# Side-chain replacements in a nanobody against a Lactobacillus BD-FAE-like protein

The site on this BD-FAE-like domain-containing protein from Lactobacillus combines a β-strand, a short loop and flanking helices. A binder must satisfy exposed backbone groups and cover hydrophobic side chains while accommodating nearby charges of both signs. All structures and binding effects described here come from computation and have not been tested by experiment.

Target sequence: MLTAKVSGVVDFYGSVSVMREDSNPTTINHLQADSPEGMEMGHVDLRENSDLRRKLSVECNISKDTDIPPVLIIHGTKDRTVNTIGSTDLYLKLKECGKEASYILIKGADHDGGEFTSPAVLKELDAFIKHVLA

Starting nanobody sequence: EVQLVESGGGLVQPGGSLRLSCAASGFTFRDYNMAWFRQAPGKEREFVAESFSRIIEKYGASVVGRFTMSRDDSKNTVYLQMNSLRAEDTAVYYCAARRKGGGARAPFYWGQGTLVTVSS

Predicted complex (target, then binder):
Amino acid sequence: MLTAKVSGVVDFYGSVSVMREDSNPTTINHLQADSPEGMEMGHVDLRENSDLRRKLSVECNISKDTDIPPVLIIHGTKDRTVNTIGSTDLYLKLKECGKEASYILIKGADHDGGEFTSPAVLKELDAFIKHVLA
Amino acid sequence: EVQLVESGGGLVQPGGSLRLSCAASGFTFRDYNMAWFRQAPGKEREFVAESFSRIIEKYGASVVGRFTMSRDDSKNTVYLQMNSLRAEDTAVYYCAARRKGGGARAPFYWGQGTLVTVSS
Repeated sequence: MLTAKVSGVVDFYGSVSVMREDSNPTTINHLQADSPEGMEMGHVDLRENSDLRRKLSVECNISKDTDIPPVLIIHGTKDRTVNTIGSTDLYLKLKECGKEASYILIKGADHDGGEFTSPAVLKELDAFIKHVLA
Repeated sequence: EVQLVESGGGLVQPGGSLRLSCAASGFTFRDYNMAWFRQAPGKEREFVAESFSRIIEKYGASVVGRFTMSRDDSKNTVYLQMNSLRAEDTAVYYCAARRKGGGARAPFYWGQGTLVTVSS
């Protein structure tokens, strides 16, 4: 039997959760059937399907028994495309479940900007990579 | 001589806010990562926040979303804004500094601490 294992995960401003989209407006609707997330689930309105909404949200699918390598989460505090709260919720769940996780916030950064490849961020990324490959 | 002097601790009610300051001297401030730790009675020192630059920060899980760190390189000072305080935030809060580029093994310099008590 073949398995694929990774030594670490780096998450740049990922759309990892749709559980809190109702309370934090974004420039893209993430719940409607023709949204990227709705189309991914088969053209489903996630506001009307709580079971699929939870299955799509990474933090809802983590337990203490889940085999998860170290995770580095990087997100901007002013991301108007993908809510930062989703990354916060993922980080909190990972730590609650005893997993190794780090969470870097970049003040004032929106989605997918040059701040994410700045020297300071690259230094932290390098440190994380060295850590997980040691 | 490296000195880190915390201020702003005190008694505050649950749900309240408090702002801590740490004045640093004796080193080139911009060459150091600045951090906050805390220690509640009978517990080990717990990571709270670390500032790598004016805009790059890490937070401990117990405080993320509630606490905000900032640094002012022109004043050699770091701040910790603590909102939505809870009883479990009661602790002595320590300012700490370590040289950038030293990796995970770089030692921290420590302040003397400032007591924060969250109680009704």

Each chain is numbered sequentially, without an antibody numbering scheme. The starting nanobody lays CDR2 along the target strand that runs from S102 to I106, while framework residues A61 and V64 rest against the helix bearing target Y91. All replacements are in the binder, and each design is built on and compared with the best design so far.

## R54F and I55V

In CDR2, R54 only grazes target K107, while I55 packs against I106 and K107 and forms a backbone hydrogen bond with the latter. Predicted binding is essentially unchanged, and neither replacement is kept. V55 retains the bond but loses the packing, and F54 remains peripheral. Binder I56 gains contact with target I104, perhaps offsetting losses here and elsewhere.

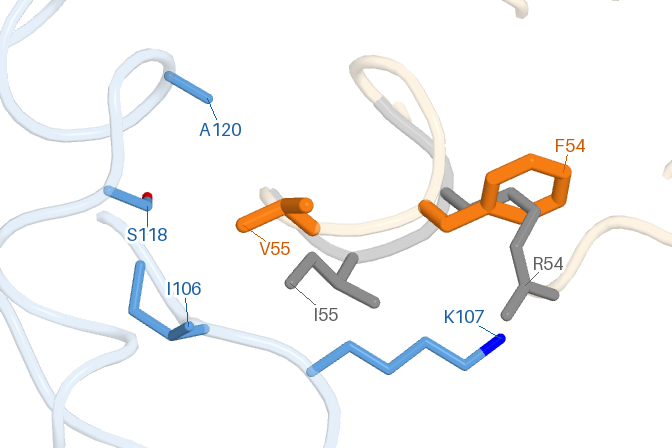
R54F and I55V near target I106, K107 and A120, with old side chains in gray, new ones in orange and target residues in blue. Here and below, any dashes link polar atoms that lie close in one sampled model; some don't hold up in repeat predictions, and the text doesn't count them.

## I55D and K58R

I55 sits against target I106 and K107, and K58, also in CDR2, packs on I104 and forms a salt bridge with E124. The pair is predicted to boost binding and is carried forward. D55 keeps its backbone bond and packing with K107. R58 still covers I104, now joined by binder F52, but lacks the salt bridge. An acid beside K107 may be favorable, although the two contributions cannot be separated.

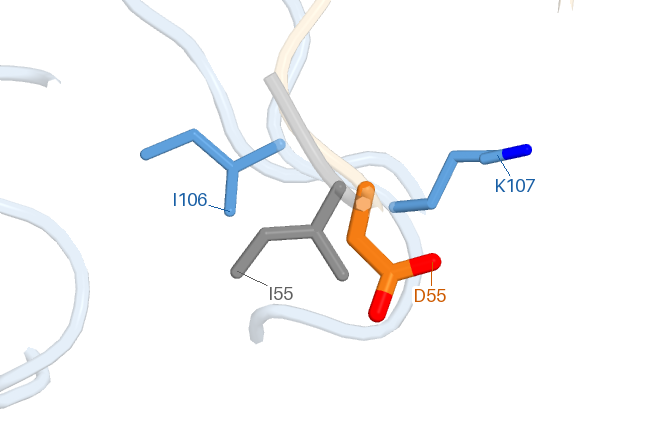
I55D beside target I106 and K107.

## D55P and R58I

D55 hydrogen-bonds to the backbone of target K107, and R58 lies across I104. With these replacements, predicted affinity decreases sharply. No reliable complex emerges. Proline constrains the backbone and lacks an amide hydrogen, while isoleucine lacks arginine's reach and charge, so either could be responsible.

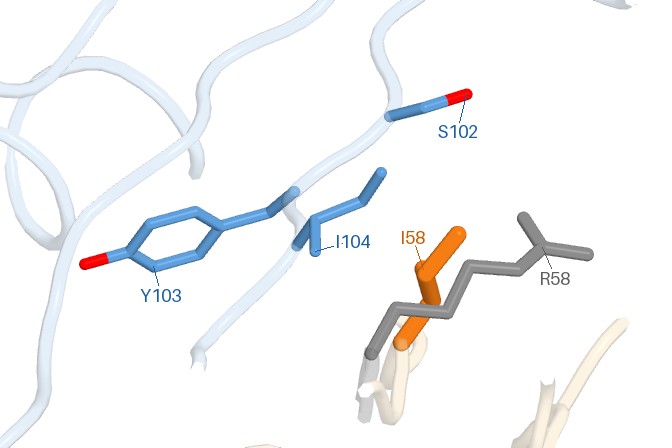
R58I near target S102, Y103 and I104.

## N33D and D55Y

N33 in CDR1 brushes target E124, and D55 rests on K107. This design underperforms in silico. D33 brings a negative charge close to E124, which probably causes repulsion. Y55 keeps the backbone bond without packing on K107, and binder F52 and E57 lose their packing on I104 and K107, respectively.

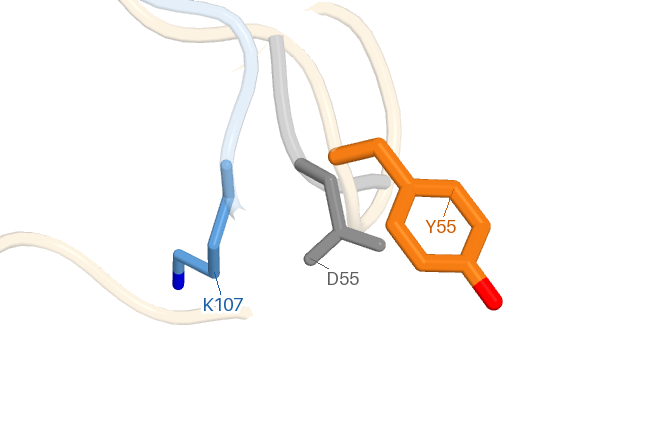
D55Y beside target K107.

## N33F and R105L

N33 makes marginal contact with target E124, whereas binder R105, in CDR3, has no stable partner. Predicted binding is much weaker, and the model gives no dependable binding mode. A phenyl ring may fit poorly beside the carboxylate, but the sparse original contacts do not explain so large an effect.

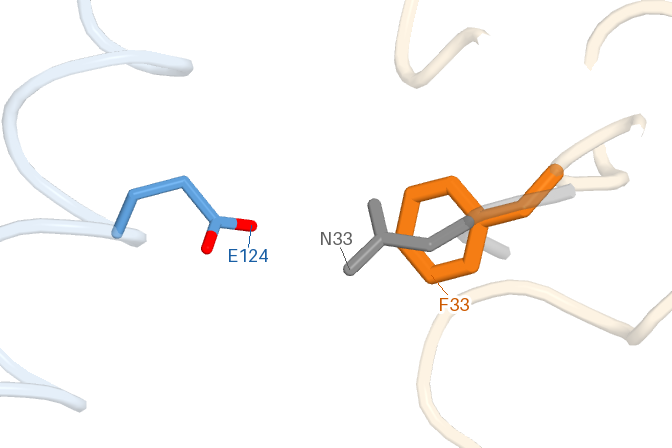
N33F near target E124.

## S53N and D55S

S53 in CDR2 just reaches target A120, and D55 adjoins K107. Together, the replacements are predicted to diminish binding. The placement of the nanobody becomes uncertain. Asparagine may crowd position 53, and serine removes a charge that could complement K107.

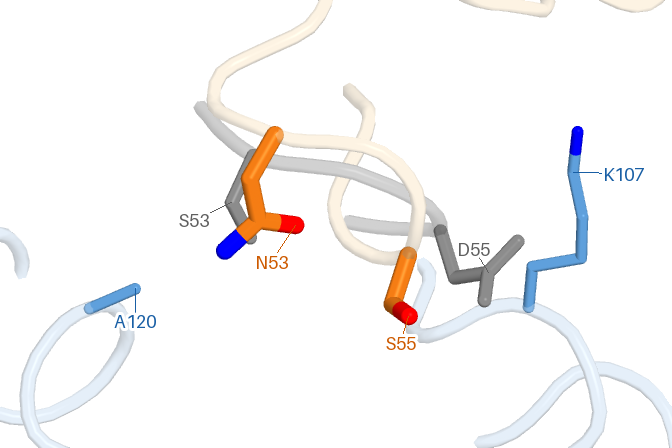
S53N and D55S near target A120 and K107.

## S53L and R105K

S53 lies at the edge of target A120, while binder R105 makes no persistent contact. The design underperforms markedly in silico, with no well-defined complex. Because lysine preserves the charge at 105, the added bulk at 53 is the likelier cause, though it is not tested alone.

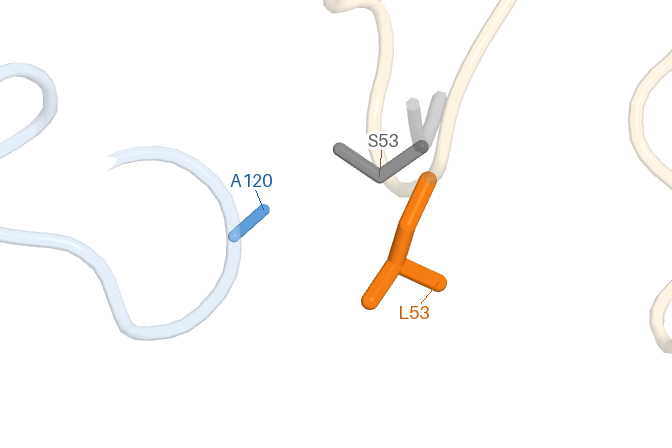
S53L near target A120.

## I56L and R58F

I56 in CDR2 occupies a hydrophobic patch that includes target I106 and V121, and R58 covers I104. Predicted affinity decreases steeply, and no trustworthy pose is obtained. Leucine is a conservative change, so suspicion falls on exchanging a flexible cation for a rigid ring near target E124.

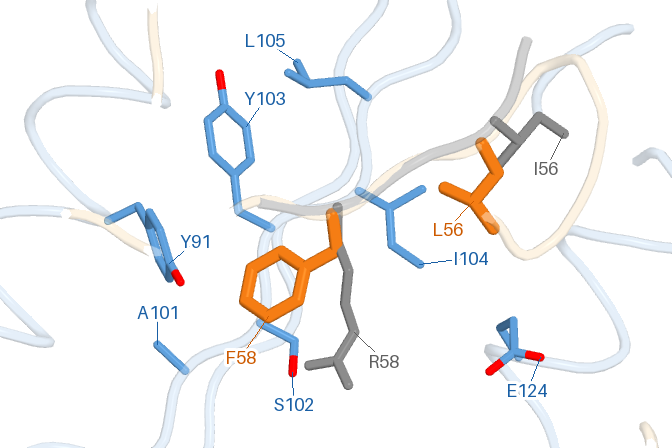
I56L and R58F laid onto the earlier design's pose, with target Y103, I104, L105 and E124.

## F52M and E57V

In CDR2, F52 packs against target I104 and E124. E57 pairs with the backbone of target L105, and its side chain packs on K107 and forms a salt bridge with it. The design outperforms in silico and becomes the best design so far.

M52 keeps the contacts of phenylalanine, and V57 keeps the backbone bond while giving up K107. Binder R58 gains packing on S102 and a salt bridge with E124, and Y59 adds a backbone bond with target Y103. Valine's preference for strands and methionine's flexibility may let the chains pair more fully, outweighing the lost salt bridge.

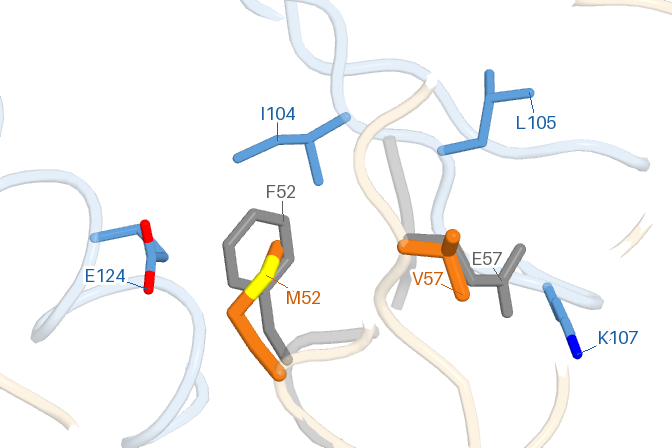
F52M and E57V with target I104, L105, K107 and E124.

## I56L and G103K

I56 now contacts target I106, A120 and V121, while binder G103 in CDR3 skims A127. Predicted affinity increases, and both replacements are retained. L56 extends its packing to I104, although binder D55 and R58 stop packing on K107 and S102. K103 finds no lasting partner, so a better fit of leucine between strand and helix is the plausible, though unproven, explanation. The result also points to R58F as the earlier liability.

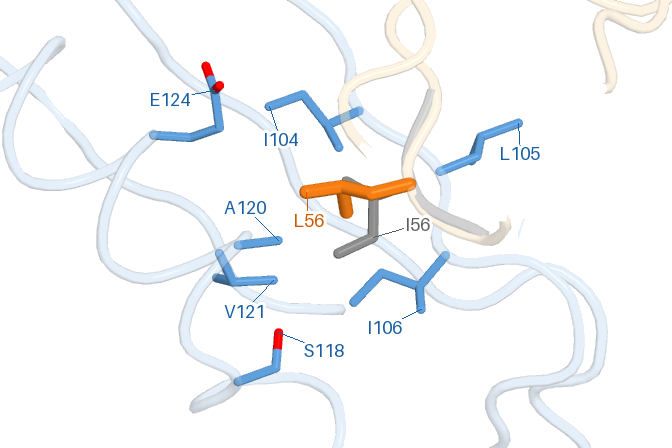
I56L among target I104, I106, A120 and V121.

## L56V and V57W

L56 spans target I104, I106, A120 and V121, and V57 pairs with the backbone of L105. These changes are predicted to diminish binding greatly. V56 reaches only A120 and V121. W57 keeps the backbone bond and packs on K107, but the hydrogen bonds from binder Y59 to Y103 and from framework M69 to K107 disappear. The large indole may disturb the strand pairing.

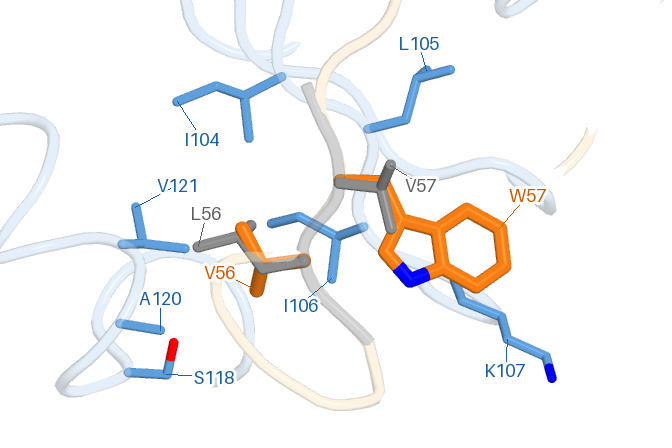
L56V and V57W with target I104 through K107, A120 and V121.

## L56V and R105N

L56 fills the patch between target strand and helix, and binder R105 now grazes H131. Predicted affinity stays about level, and the design is not adopted. V56 loses I104 but holds I106, A120 and V121, while N105 has no steady contact. Valine thus appears tolerable at 56, which implicates tryptophan in the preceding design and leaves leucine's advantage uncertain.

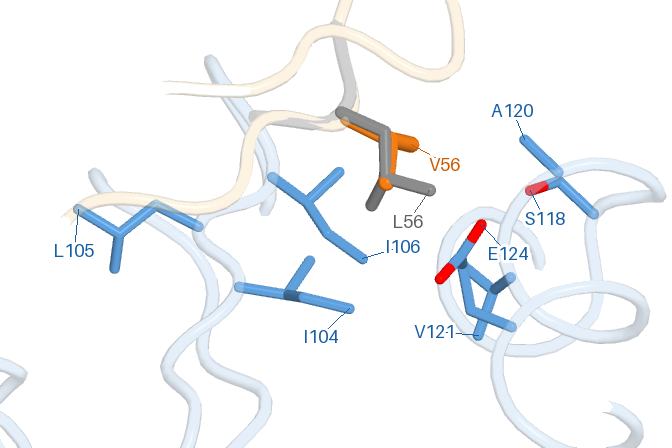
L56V among target I104, I106, A120 and V121.

## M52V and S53F

M52 lies against target I104 and E124, and S53 lightly contacts A120. Predicted binding is far weaker. V52 no longer reaches I104, and although F53 packs on A120, binder M69 loses its bond to K107. The shorter side chain at 52 and the bulkier one at 53 may each unsettle the loop.

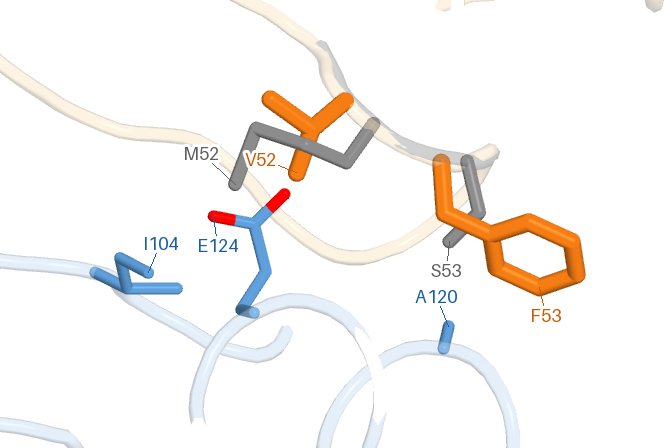
M52V and S53F with target I104, A120 and E124.

## R54E and D55Q

R54 is in slight contact with target K107, and D55 is hydrogen-bonded to its backbone. The design performs comparably in silico and is set aside. Both contacts persist. Either charge matters little here, or E54 compensates for the acid removed from 55.

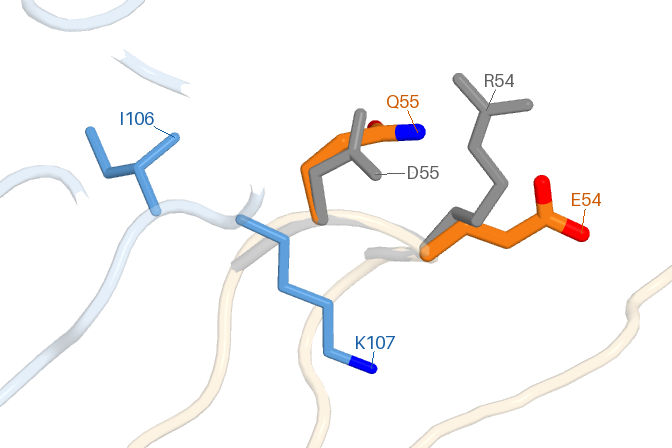
R54E and D55Q beside target I106 and K107.

## S53V and R58Y

S53 borders target A120, while R58 packs on I104 and pairs with the charge of E124. Predicted affinity decreases substantially, and the complex cannot be modeled with confidence. Tyrosine cannot form the salt bridge, and valine again enlarges position 53, so both changes may contribute.

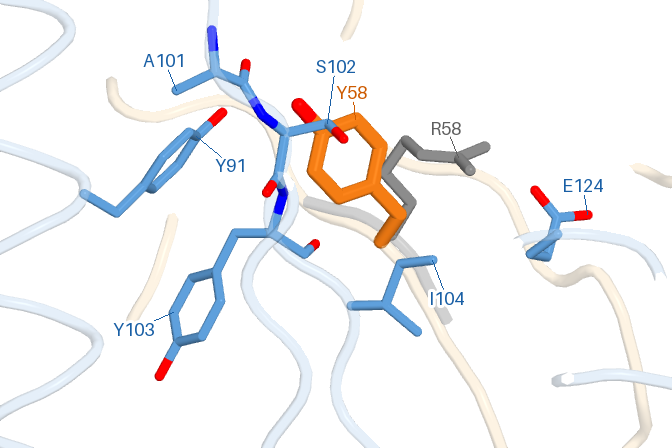
R58Y laid onto the earlier design's pose, with target Y103, I104 and E124.

## V57P and R105I

V57 forms a backbone bond with target L105, and binder R105 has only glancing contact with H131. The design underperforms severely in silico, yielding no credible pose. Proline cannot donate a backbone hydrogen bond and probably interrupts strand pairing, although an effect of isoleucine cannot be excluded.

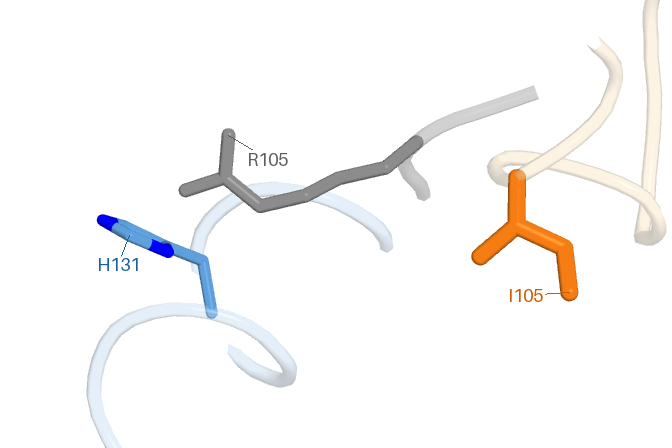
R105I laid onto the earlier design's pose, near target H131.

## M52R and L56M

M52 contacts target I104 and E124, beside the patch that L56 occupies. Predicted binding is weaker. M56 preserves leucine's contacts and adds E124. R52 forms a salt bridge with E124 but leaves I104, while binder R58 loses its own bridge and M69 its bond to K107. The arginines may compete for the same carboxylate.

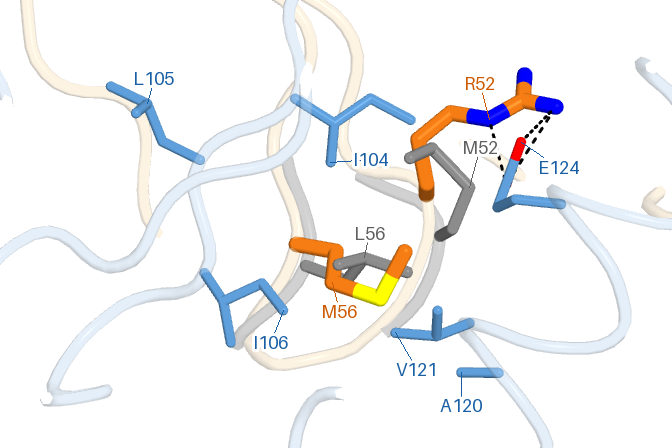
M52R and L56M with target I104, I106, V121 and E124.

## What the target wants from a binder

The best design overall carries F52M, I55D, I56L, E57V, K58R and G103K. Its predicted binding is much stronger than that of the starting nanobody, with moderate confidence in the modeled interface.

Final nanobody sequence: EVQLVESGGGLVQPGGSLRLSCAASGFTFRDYNMAWFRQAPGKEREFVAESMSRDLVRYGASVVGRFTMSRDDSKNTVYLQMNSLRAEDTAVYYCAARRKGGKARAPFYWGQGTLVTVSS

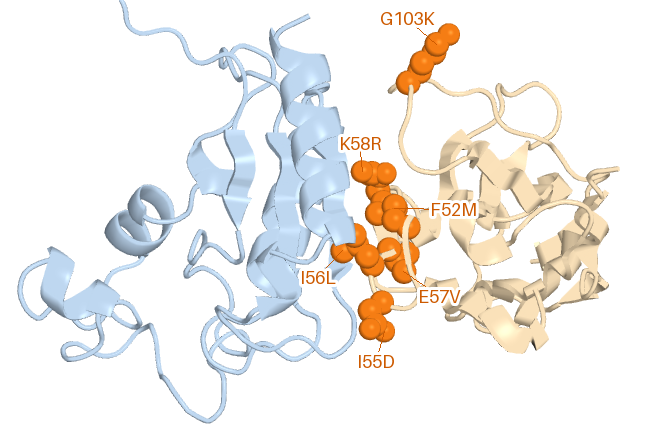
The final complex, with the target in pale blue, the binder in pale orange and side chains that differ from the start as orange spheres.

The predictions favor a CDR2 that pairs with the target strand, through backbone bonds from binder positions 55, 57 and 59 to K107, L105 and Y103. Framework A61 and V64, which are never varied, cover the surface around target Y91. The preferred side chains are methionine at 52 against I104, an aliphatic residue such as leucine at 56 against I106, A120 and V121, valine at 57, and arginine at 58 to cover I104 and reach E124. Aspartate suits 55, though its charge is not shown to be essential, and 54 appears permissive.

The predictions disfavor anything larger than serine at 53, proline in the pairing segment, tryptophan at 57, uncharged residues at 58, an acid at 33 and a competing arginine at 52. Because every design changes two residues at once, each preference remains an inference.